# A nanobody against a Flavobacterium NlpE N-terminal domain-containing protein

The target is an NlpE N-terminal domain-containing protein from Flavobacterium, possibly just one domain of it.

Target sequence: MKKLLLIPVLLTMSFCDTANPNKSNMTTIINSECPSDGKCTIQLLKNKSMDKKIDGIGKLFYQLVDSDNKSVIIYEYNRNTEEGLQDGQHKEEIVFEIDNGVFDLKLKDAQLENVKMLFGRHCFCRGQAGFFAVSKGTLNLSQKESHVTFGLDFKVDEVPQLYTKVNATVVK

Starting nanobody (VHH): QVQLQESGGGLVQAGGSLRLSCAASGSTFTDKPVTWYRQAPGKQREWVATMLNEDFIFYASSVEGRFTLSRDNAKNTVYLQMNSLKPEDTAVYYCNLIADYGQYWGQGTQVTVSS

This is the structural model for those sequences.
């Protein structure tokens, strides 16, 4: 009971809205528009790196591996599914890695390979699914101790896209 | 500490223009993301535009081509130029600054677009 009083004081300090009403904690937010028939999510995986691979039939994919100095950002669109409908599932993802020590990053077109950027399209869509390297667009990223804010314009010529822009802040 | 003050809101006819300002004290806009949001009565807050830096600016599709986000570092001020205004742009507009360990908000400025 004696230590619980200090804990509520720390909680009131963490929501000390009266002391600084104009300040709030960083939260993960997706500013860019998400297709209305689905949901968009973003996450940052600390101390992970991407290992890009080719499978036995020549298809690109990736695996996450542990890393002391990199993190991976995954943005996903997932279509809302109705029960009883076959072939309604549709997922589109953007994945890339960043060095934990980079404060500012500007990459254009072929430079997007520097962060191993992939677009993943997962659907029942006959030859229009898989992972594709992203080599057209612009990434602009600011990394702080507690969060990453970035904007991405991108294009993948190989398959359709439901979105071409991502703007988000993601908490570490 | 850090304070943001929006100004430049008001009443304007559809098709008109306004320029909103966000002035900062206690911090600078240099190298920090700045975002404008808006909120109409009874609606959730809506993203309008983000300036990641002077060279990289994102707009919501509903305002792209009509709104322009810029900054004046000498005045420590960010501007939202709003052209071809529509009644749907009626809202309170909020400036947001992302700093190292938190984010800061202004009090908002009302924009009302009449038919």
């Amino acid at each position: 009971m004696k230590k619980l009083l200090l804990i509520p004081v720390l909680l009131t300090m963490s929501f000390c809205d009266t002391a600084n009403p104009n300040k709030s904690n960083m939260t993960t937010i997706i500013n860019s528009e998400c297709p209305s028939d689905g949901k968009c999510t973003i996450q940052l995986l600390k101390n992970k790196s991407m290992d890009k691979k080719i499978d036995g039939i020549g298809k690109l994919f990736y695996q996450l591996v542990d890393s002391d100095n990199k993190s991976v950002i995954i943005y996903e669109y997932n279509r809302n599914t109705e029960e009883g409908l076959q072939d309604g599932q549709h997922k589109e993802e953007i994945v890339f890695e960043i060095d934990n020590g980079v404060f500012d990053l500007k990459l254009k077109d072929a430079q997007l390979e520097n962060v191993k950027m992939l677009f993943g399209r997962h659907c029942f869509c006959r030859g229009q699914a898989g992972f594709f390297a992203v080599s057209k667009g612009t990434l602009n990223l600011s990394q702080k101790e507690s969060h990453v804010t970035f904007g991405l314009d991108f294009k993948v010529d190989e398959v359709p896209q439901l979105y071409t822009k991502v703007n988000a802040t993601v908490v570490k | 500490q850090v304070q943001l003050q929006e100004s430049g809101g008001g009443l304007v006819q559809a098709g008109g223009s306004l320029r909103l300002s966000c002035a900062a004290s206690g911090s600078t806009f240099t190298d920090k993301p700045v975002t404008w949001y808006r909120q109409a009565p009874g609606k959730q807050r809506e993203w309008v535009a983000t300036m990641l830096n002077e060279d990289f600016i994102f707009y919501a599709s509903s305002v792209e081509g009509r709104f322009t986000l810029s900054r004046d570092n000498a005045k420590n001020t960010v501007y939202l130029q709003m052209n071809s205004l529509k009644p749907e742009d009626t809202a309170v507009y909020y400036c947001n600054l992302i700093a190292d360990y938190g984010q800061y908000w202004g009090q908002g400025t009302q924009v009302t677009v009449s038919s």

All structures and binding outcomes here are computational predictions, and none comes from an assay. Residues are numbered sequentially along each chain, not by an antibody scheme.

The starting nanobody spans loop and strand surfaces. Its CDR3 and the adjoining W105 run along the target loop from N22 to M26, while its framework residues Y37, W47 and S61 meet target residues N31 to E33. CDR2 lies on the target's strands, around N140, G151 and N167. Each round mutates the template, the best design so far, and is judged against it.

## CDR3 and the target loops

In round 1, Q103->N seems to diminish affinity. The binder's Q103 pairs its backbone with target S24, hydrogen-bonds further to S24 and the N25 backbone, and packs against S24 and M26. Asparagine keeps only the backbone pairing, probably because it holds the same amide on a shorter arm.

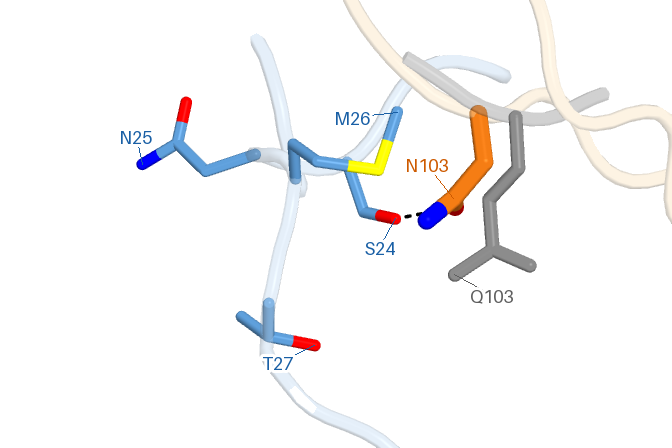
Q103->N beside target S24 to T27, with the old side chain in gray, the new one in orange and target residues in blue. Here and below, any dashes link polar atoms that lie close in one sampled model; the text counts only contacts that most of the models share.

In round 2, Y101->W likely leaves complex formation unaffected. The tyrosine's hydrogen bond to target E145 disappears, and tryptophan only grazes target K23. That bond appears to contribute little.

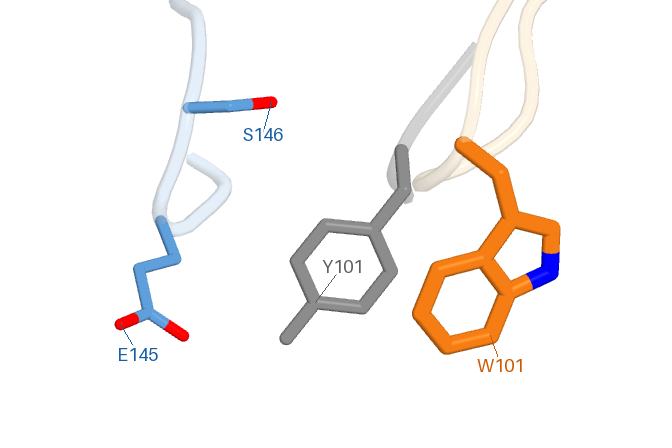
Y101->W with target E145 and S146.

Relative to the template, Y104->V in round 3 probably binds far worse. The tyrosine rests against target K23, whereas the short valine merely brushes target N22. Nearby, binder D100, Y101 and Q103 lose hydrogen bonds, so position 104 may also help seat the rest of CDR3.

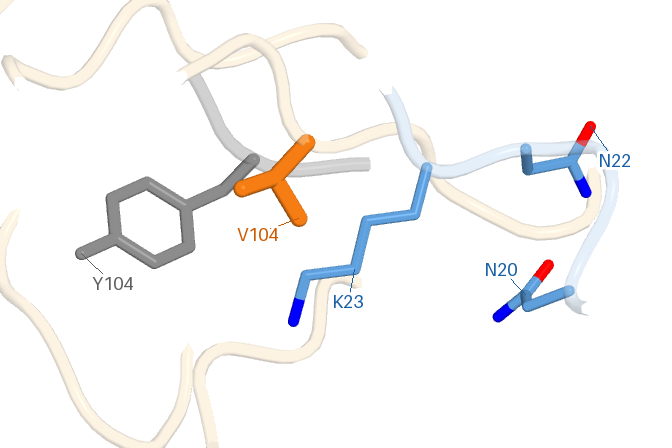
Y104->V with target N20, N22 and K23.

## CDR2 between loop and strand

For the T50->Y variant in round 4, predicted affinity falls. Threonine hydrogen-bonds to target N167, and tyrosine replaces that bond with packing on target N31 and N167. The neighboring binder F58 also shifts its contacts, suggesting that the ring is an awkward fit in this polar spot.

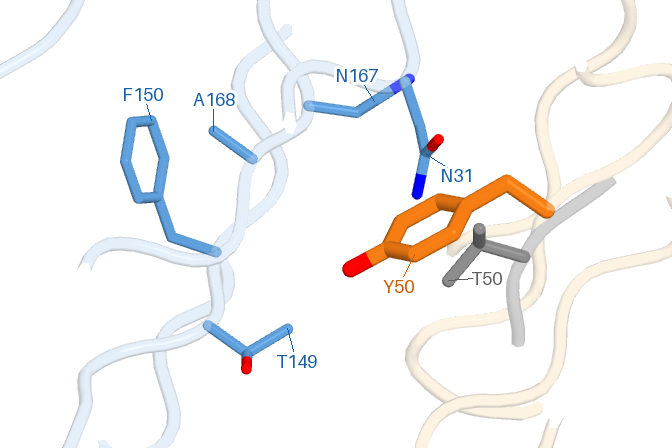
T50->Y with target N31, T149, F150, N167 and A168.

## The CDR3 backbone pairing and its neighbors

In comparison to the template, the binder carrying Q103->Y in round 5 shows a predicted gain in affinity. Tyrosine keeps the backbone pairing with target S24 but gives up glutamine's other hydrogen bonds. It packs across target M26, T27, I29 and T169 and hydrogen-bonds to the T27 backbone. Covering this partly hydrophobic patch while making a polar contact plausibly outweighs the losses, which include binder D55's salt bridge to target K106. Q103->Y enters the template.

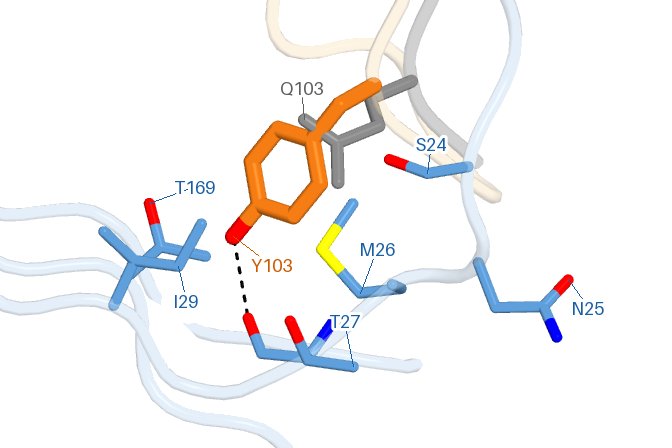
Q103->Y with target S24 to T27, I29 and T169.

In round 6, Y103->W seems to diminish affinity sharply. Tryptophan preserves the pairing with target S24 and the packing on M26, I29 and T169, but loses both packing and hydrogen bonding at T27. A large aromatic ring alone is apparently not enough, and tyrosine's hydroxyl may be what completes the fit.

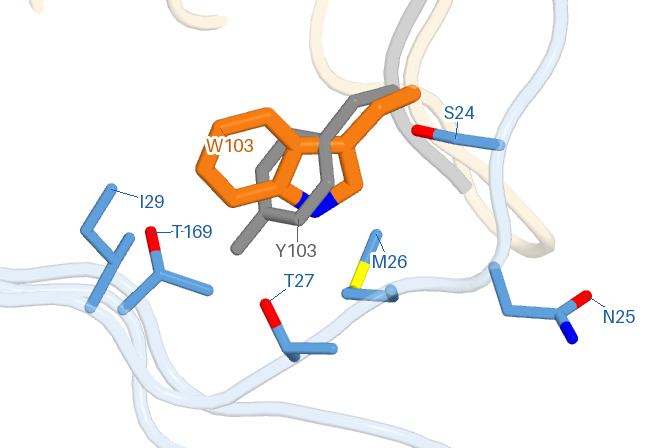
Y103->W with target S24 to T27, I29 and T169.

In round 7, Y104->H likely disfavors complex formation strongly. Like valine, histidine leaves target K23 and makes only glancing contact with N22. Its smaller, more polar ring may be a poor partner for the hydrocarbon stretch of the lysine.

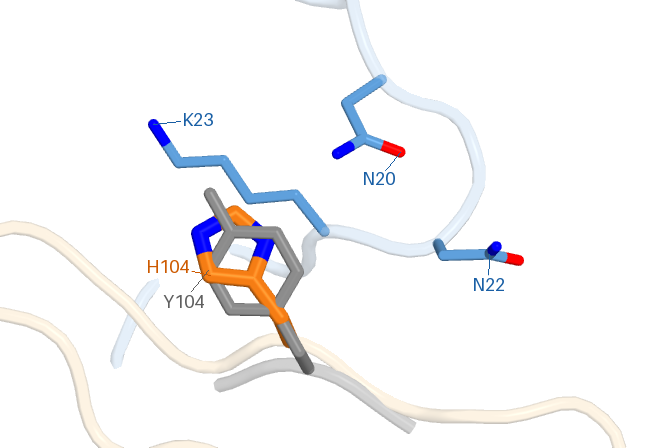
Y104->H with target N20, N22 and K23.

## The strand face and the N31 contact

Relative to the template, F58->N in round 8 probably binds far better. Phenylalanine packs against target G151, L152, K165 and N167. Asparagine still packs on K165 and now hydrogen-bonds to target D153 and N167, so an amide that can both donate and accept seems to suit this polar surface better than a ring.

The surroundings adjust too. Binder T35 replaces Y37 as a hydrogen-bond partner of target N31, binder T50 lets go of N167, and the D55 salt bridge to target K106 returns. F58->N joins Q103->Y in the template.

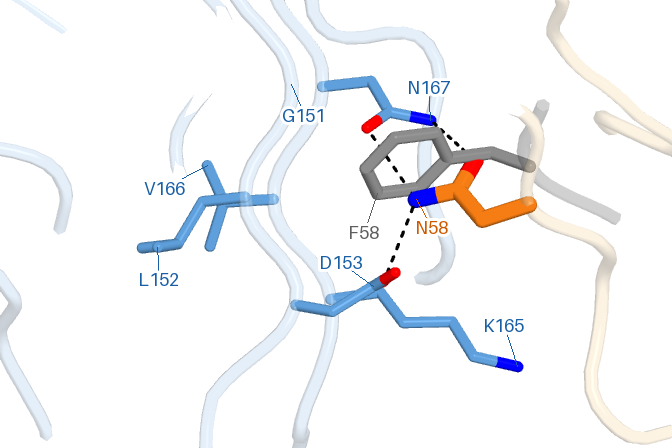
F58->N with target G151 to D153 and K165 to N167.

For the Y59->E variant in round 9, predicted affinity stays level. Either residue hydrogen-bonds to target K165 through its own backbone, which probably explains why the side chain matters so little.

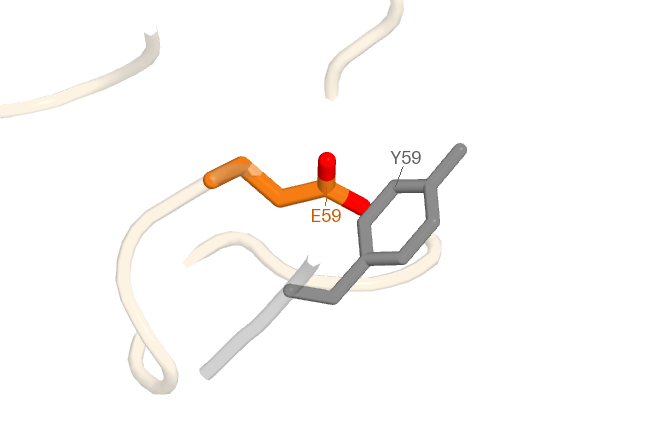
Y59->E, with no target residue close enough to be drawn.

In comparison to the template, the binder carrying T35->I in round 10 shows essentially no change in predicted affinity. This CDR1 position trades a hydrogen bond to target N31 for packing on it. Binder Y37 stops packing on N31 while T50 regains its bond to target N167, and the changes may simply balance.

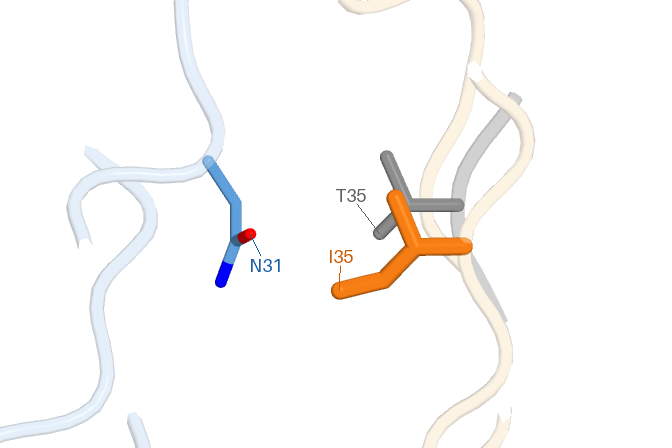
T35->I with target N31.

## Side chains across CDR3 and CDR2

In round 11, Y103->W, now on the template containing N58, seems to diminish affinity. Tryptophan again loses the packing and hydrogen bond at target T27, and here the packing on N25 as well. The penalty is smaller than in round 6, but the preference for tyrosine holds in both backgrounds.

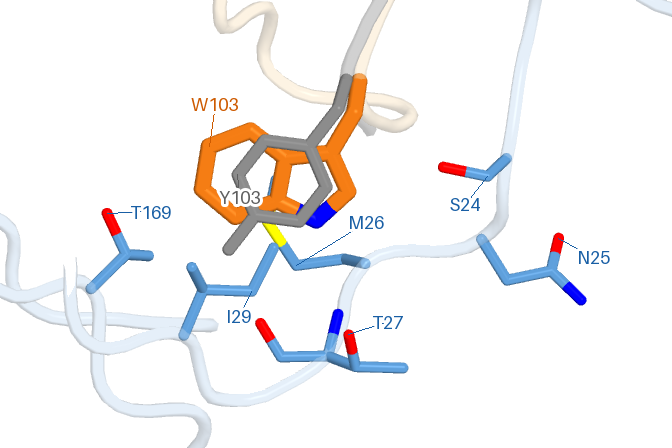
Y103->W with target S24 to T27, I29 and T169.

In round 12, Y59->D likely leaves complex formation unaffected. Aspartate keeps the backbone hydrogen bond to target K165 and adds a salt bridge to it. The extra pairing may earn little because the lysine already has binder E64 as a partner.

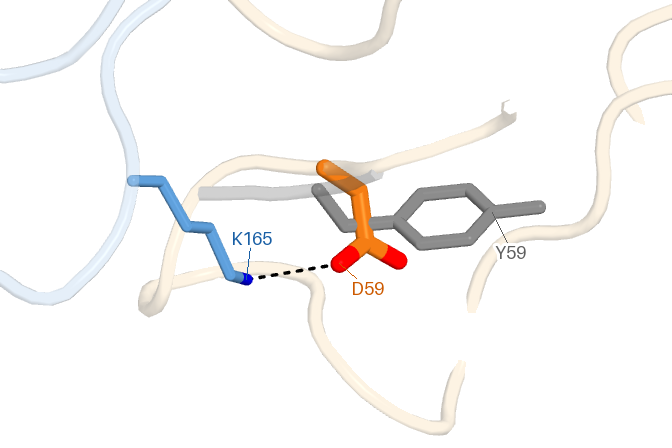
Y59->D with target K165.

Relative to the template, Y104->L in round 13 probably binds about the same. Leucine packs on target K23 as tyrosine does, and binder Y101 also settles against that lysine. Valine and histidine, tried on earlier templates, both lost K23, so what seems to count is a nonpolar surface that reaches it, aromatic or not. The template keeps Y104.

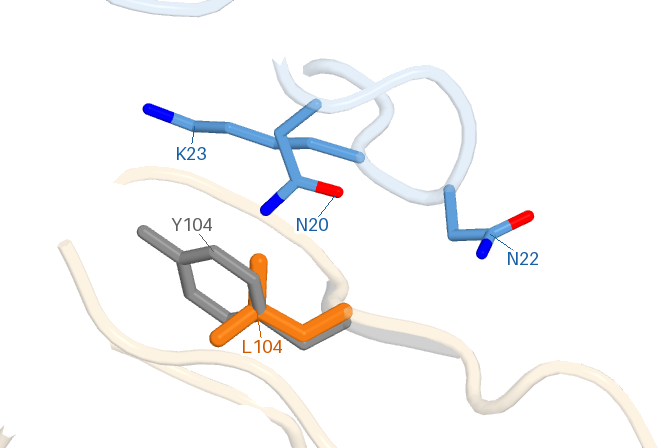
Y104->L with target N20, N22 and K23.

For the N53->Y variant in round 14, predicted affinity falls steeply. The CDR2 asparagine hydrogen-bonds to target N140. Tyrosine instead packs on target K106 and N140 and hydrogen-bonds to target D104 and the L141 backbone. Despite these additions, the bond to N140 is gone, binder F56 loses target D153, and binder W47 loses its bond to the target N31 backbone. The larger residue may unsettle how the nanobody sits.

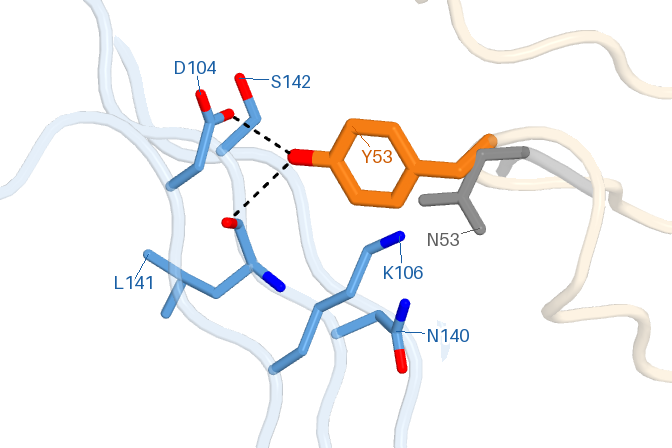
N53->Y with target D104, K106 and N140 to S142.

In comparison to the template, the binder carrying Y101->F in round 15 shows no appreciable change in predicted affinity. Both rings only skim target K23 and M26. Together with round 2, this suggests a peripheral position that accepts various aromatic side chains.

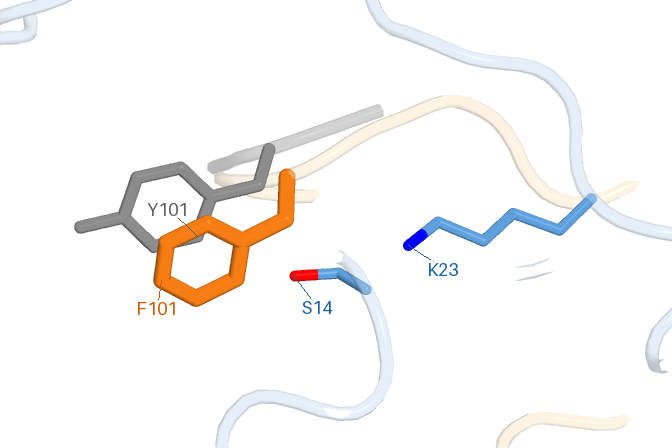
Y101->F with target S14 and K23.

In round 16, Y103->D seems to diminish affinity. Aspartate hydrogen-bonds to target S24 and touches I29, but loses the backbone pairing, the bond to T27 and most of the packing. The nanobody shifts on the target, and binder W105 loses its backbone pairing with target N22. A short, charged side chain appears ill suited to covering this patch.

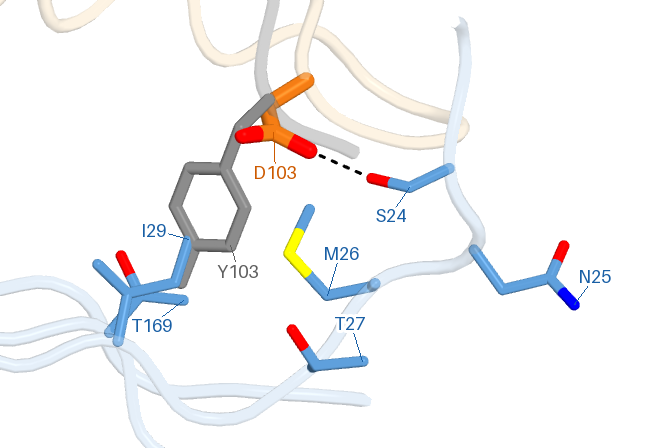
Y103->D with target S24 to T27, I29 and T169.

In round 17, N53->Q likely disfavors complex formation. The longer amide hydrogen-bonds to target K106 instead of N140, and binder W47 and F56 lose the same contacts as with tyrosine. Both replacements suggest that asparagine's short reach matches the distance to N140.

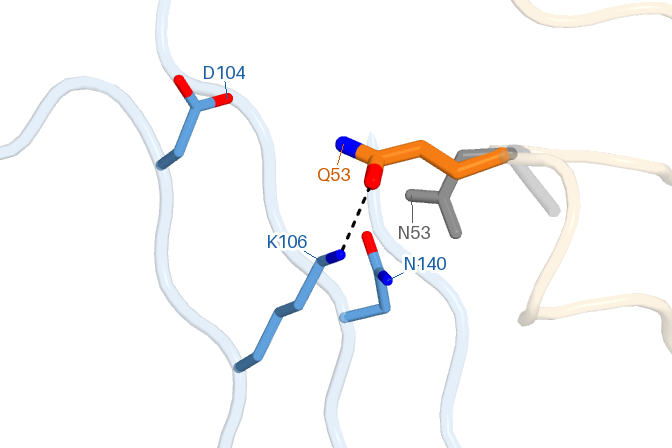
N53->Q with target D104, K106 and N140.

## What the target wants from a binder

The best design carries Q103->Y and F58->N. It is predicted to bind far better than the starting nanobody, and its interface is modelled with confidence.

Final sequence: QVQLQESGGGLVQAGGSLRLSCAASGSTFTDKPVTWYRQAPGKQREWVATMLNEDFINYASSVEGRFTLSRDNAKNTVYLQMNSLKPEDTAVYYCNLIADYGYYWGQGTQVTVSS

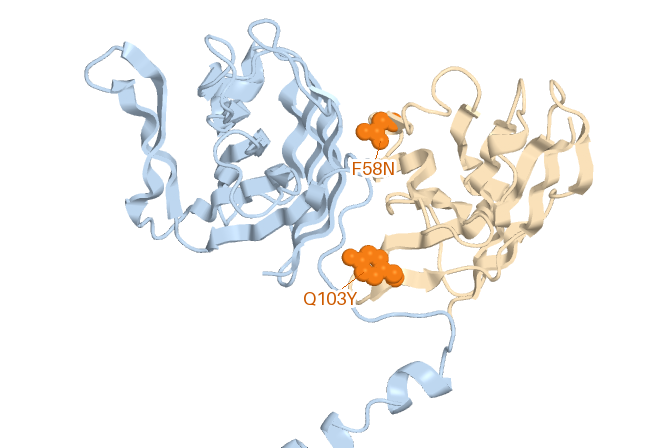
The whole final complex, with the target in pale blue, the binder in pale orange and the side chains changed by F58->N and Q103->Y as orange spheres.

Along the target loop, the predictions favor tyrosine at binder position 103, paired by its backbone with S24, covering M26, I29 and T169, and bonded to the T27 backbone. Glutamine, asparagine, aspartate and tryptophan all fare worse there. Position 104 appears to need enough nonpolar reach to pack on target K23, which tyrosine and leucine supply and valine and histidine do not.

On the strands, the predictions favor compact polar side chains: binder N58 for target D153 and N167, and binder N53 for target N140. They argue against lengthening position 53 and against the rings tried at 50 and 58. Binder positions 35, 59 and 101 tolerate the substitutions tested, with no clear predicted gain.

The rest of the modelled interface is not tested by mutation. It includes packing by binder W47, L52 and F56, hydrogen bonds from binder S61 and W105, and salt bridges from binder D55, E64 and D100 to target K106, K165 and K144, respectively. Overall, the predictions favor side chains whose length and polarity match the nearby target surface, and give little reward for added bulk or charge alone.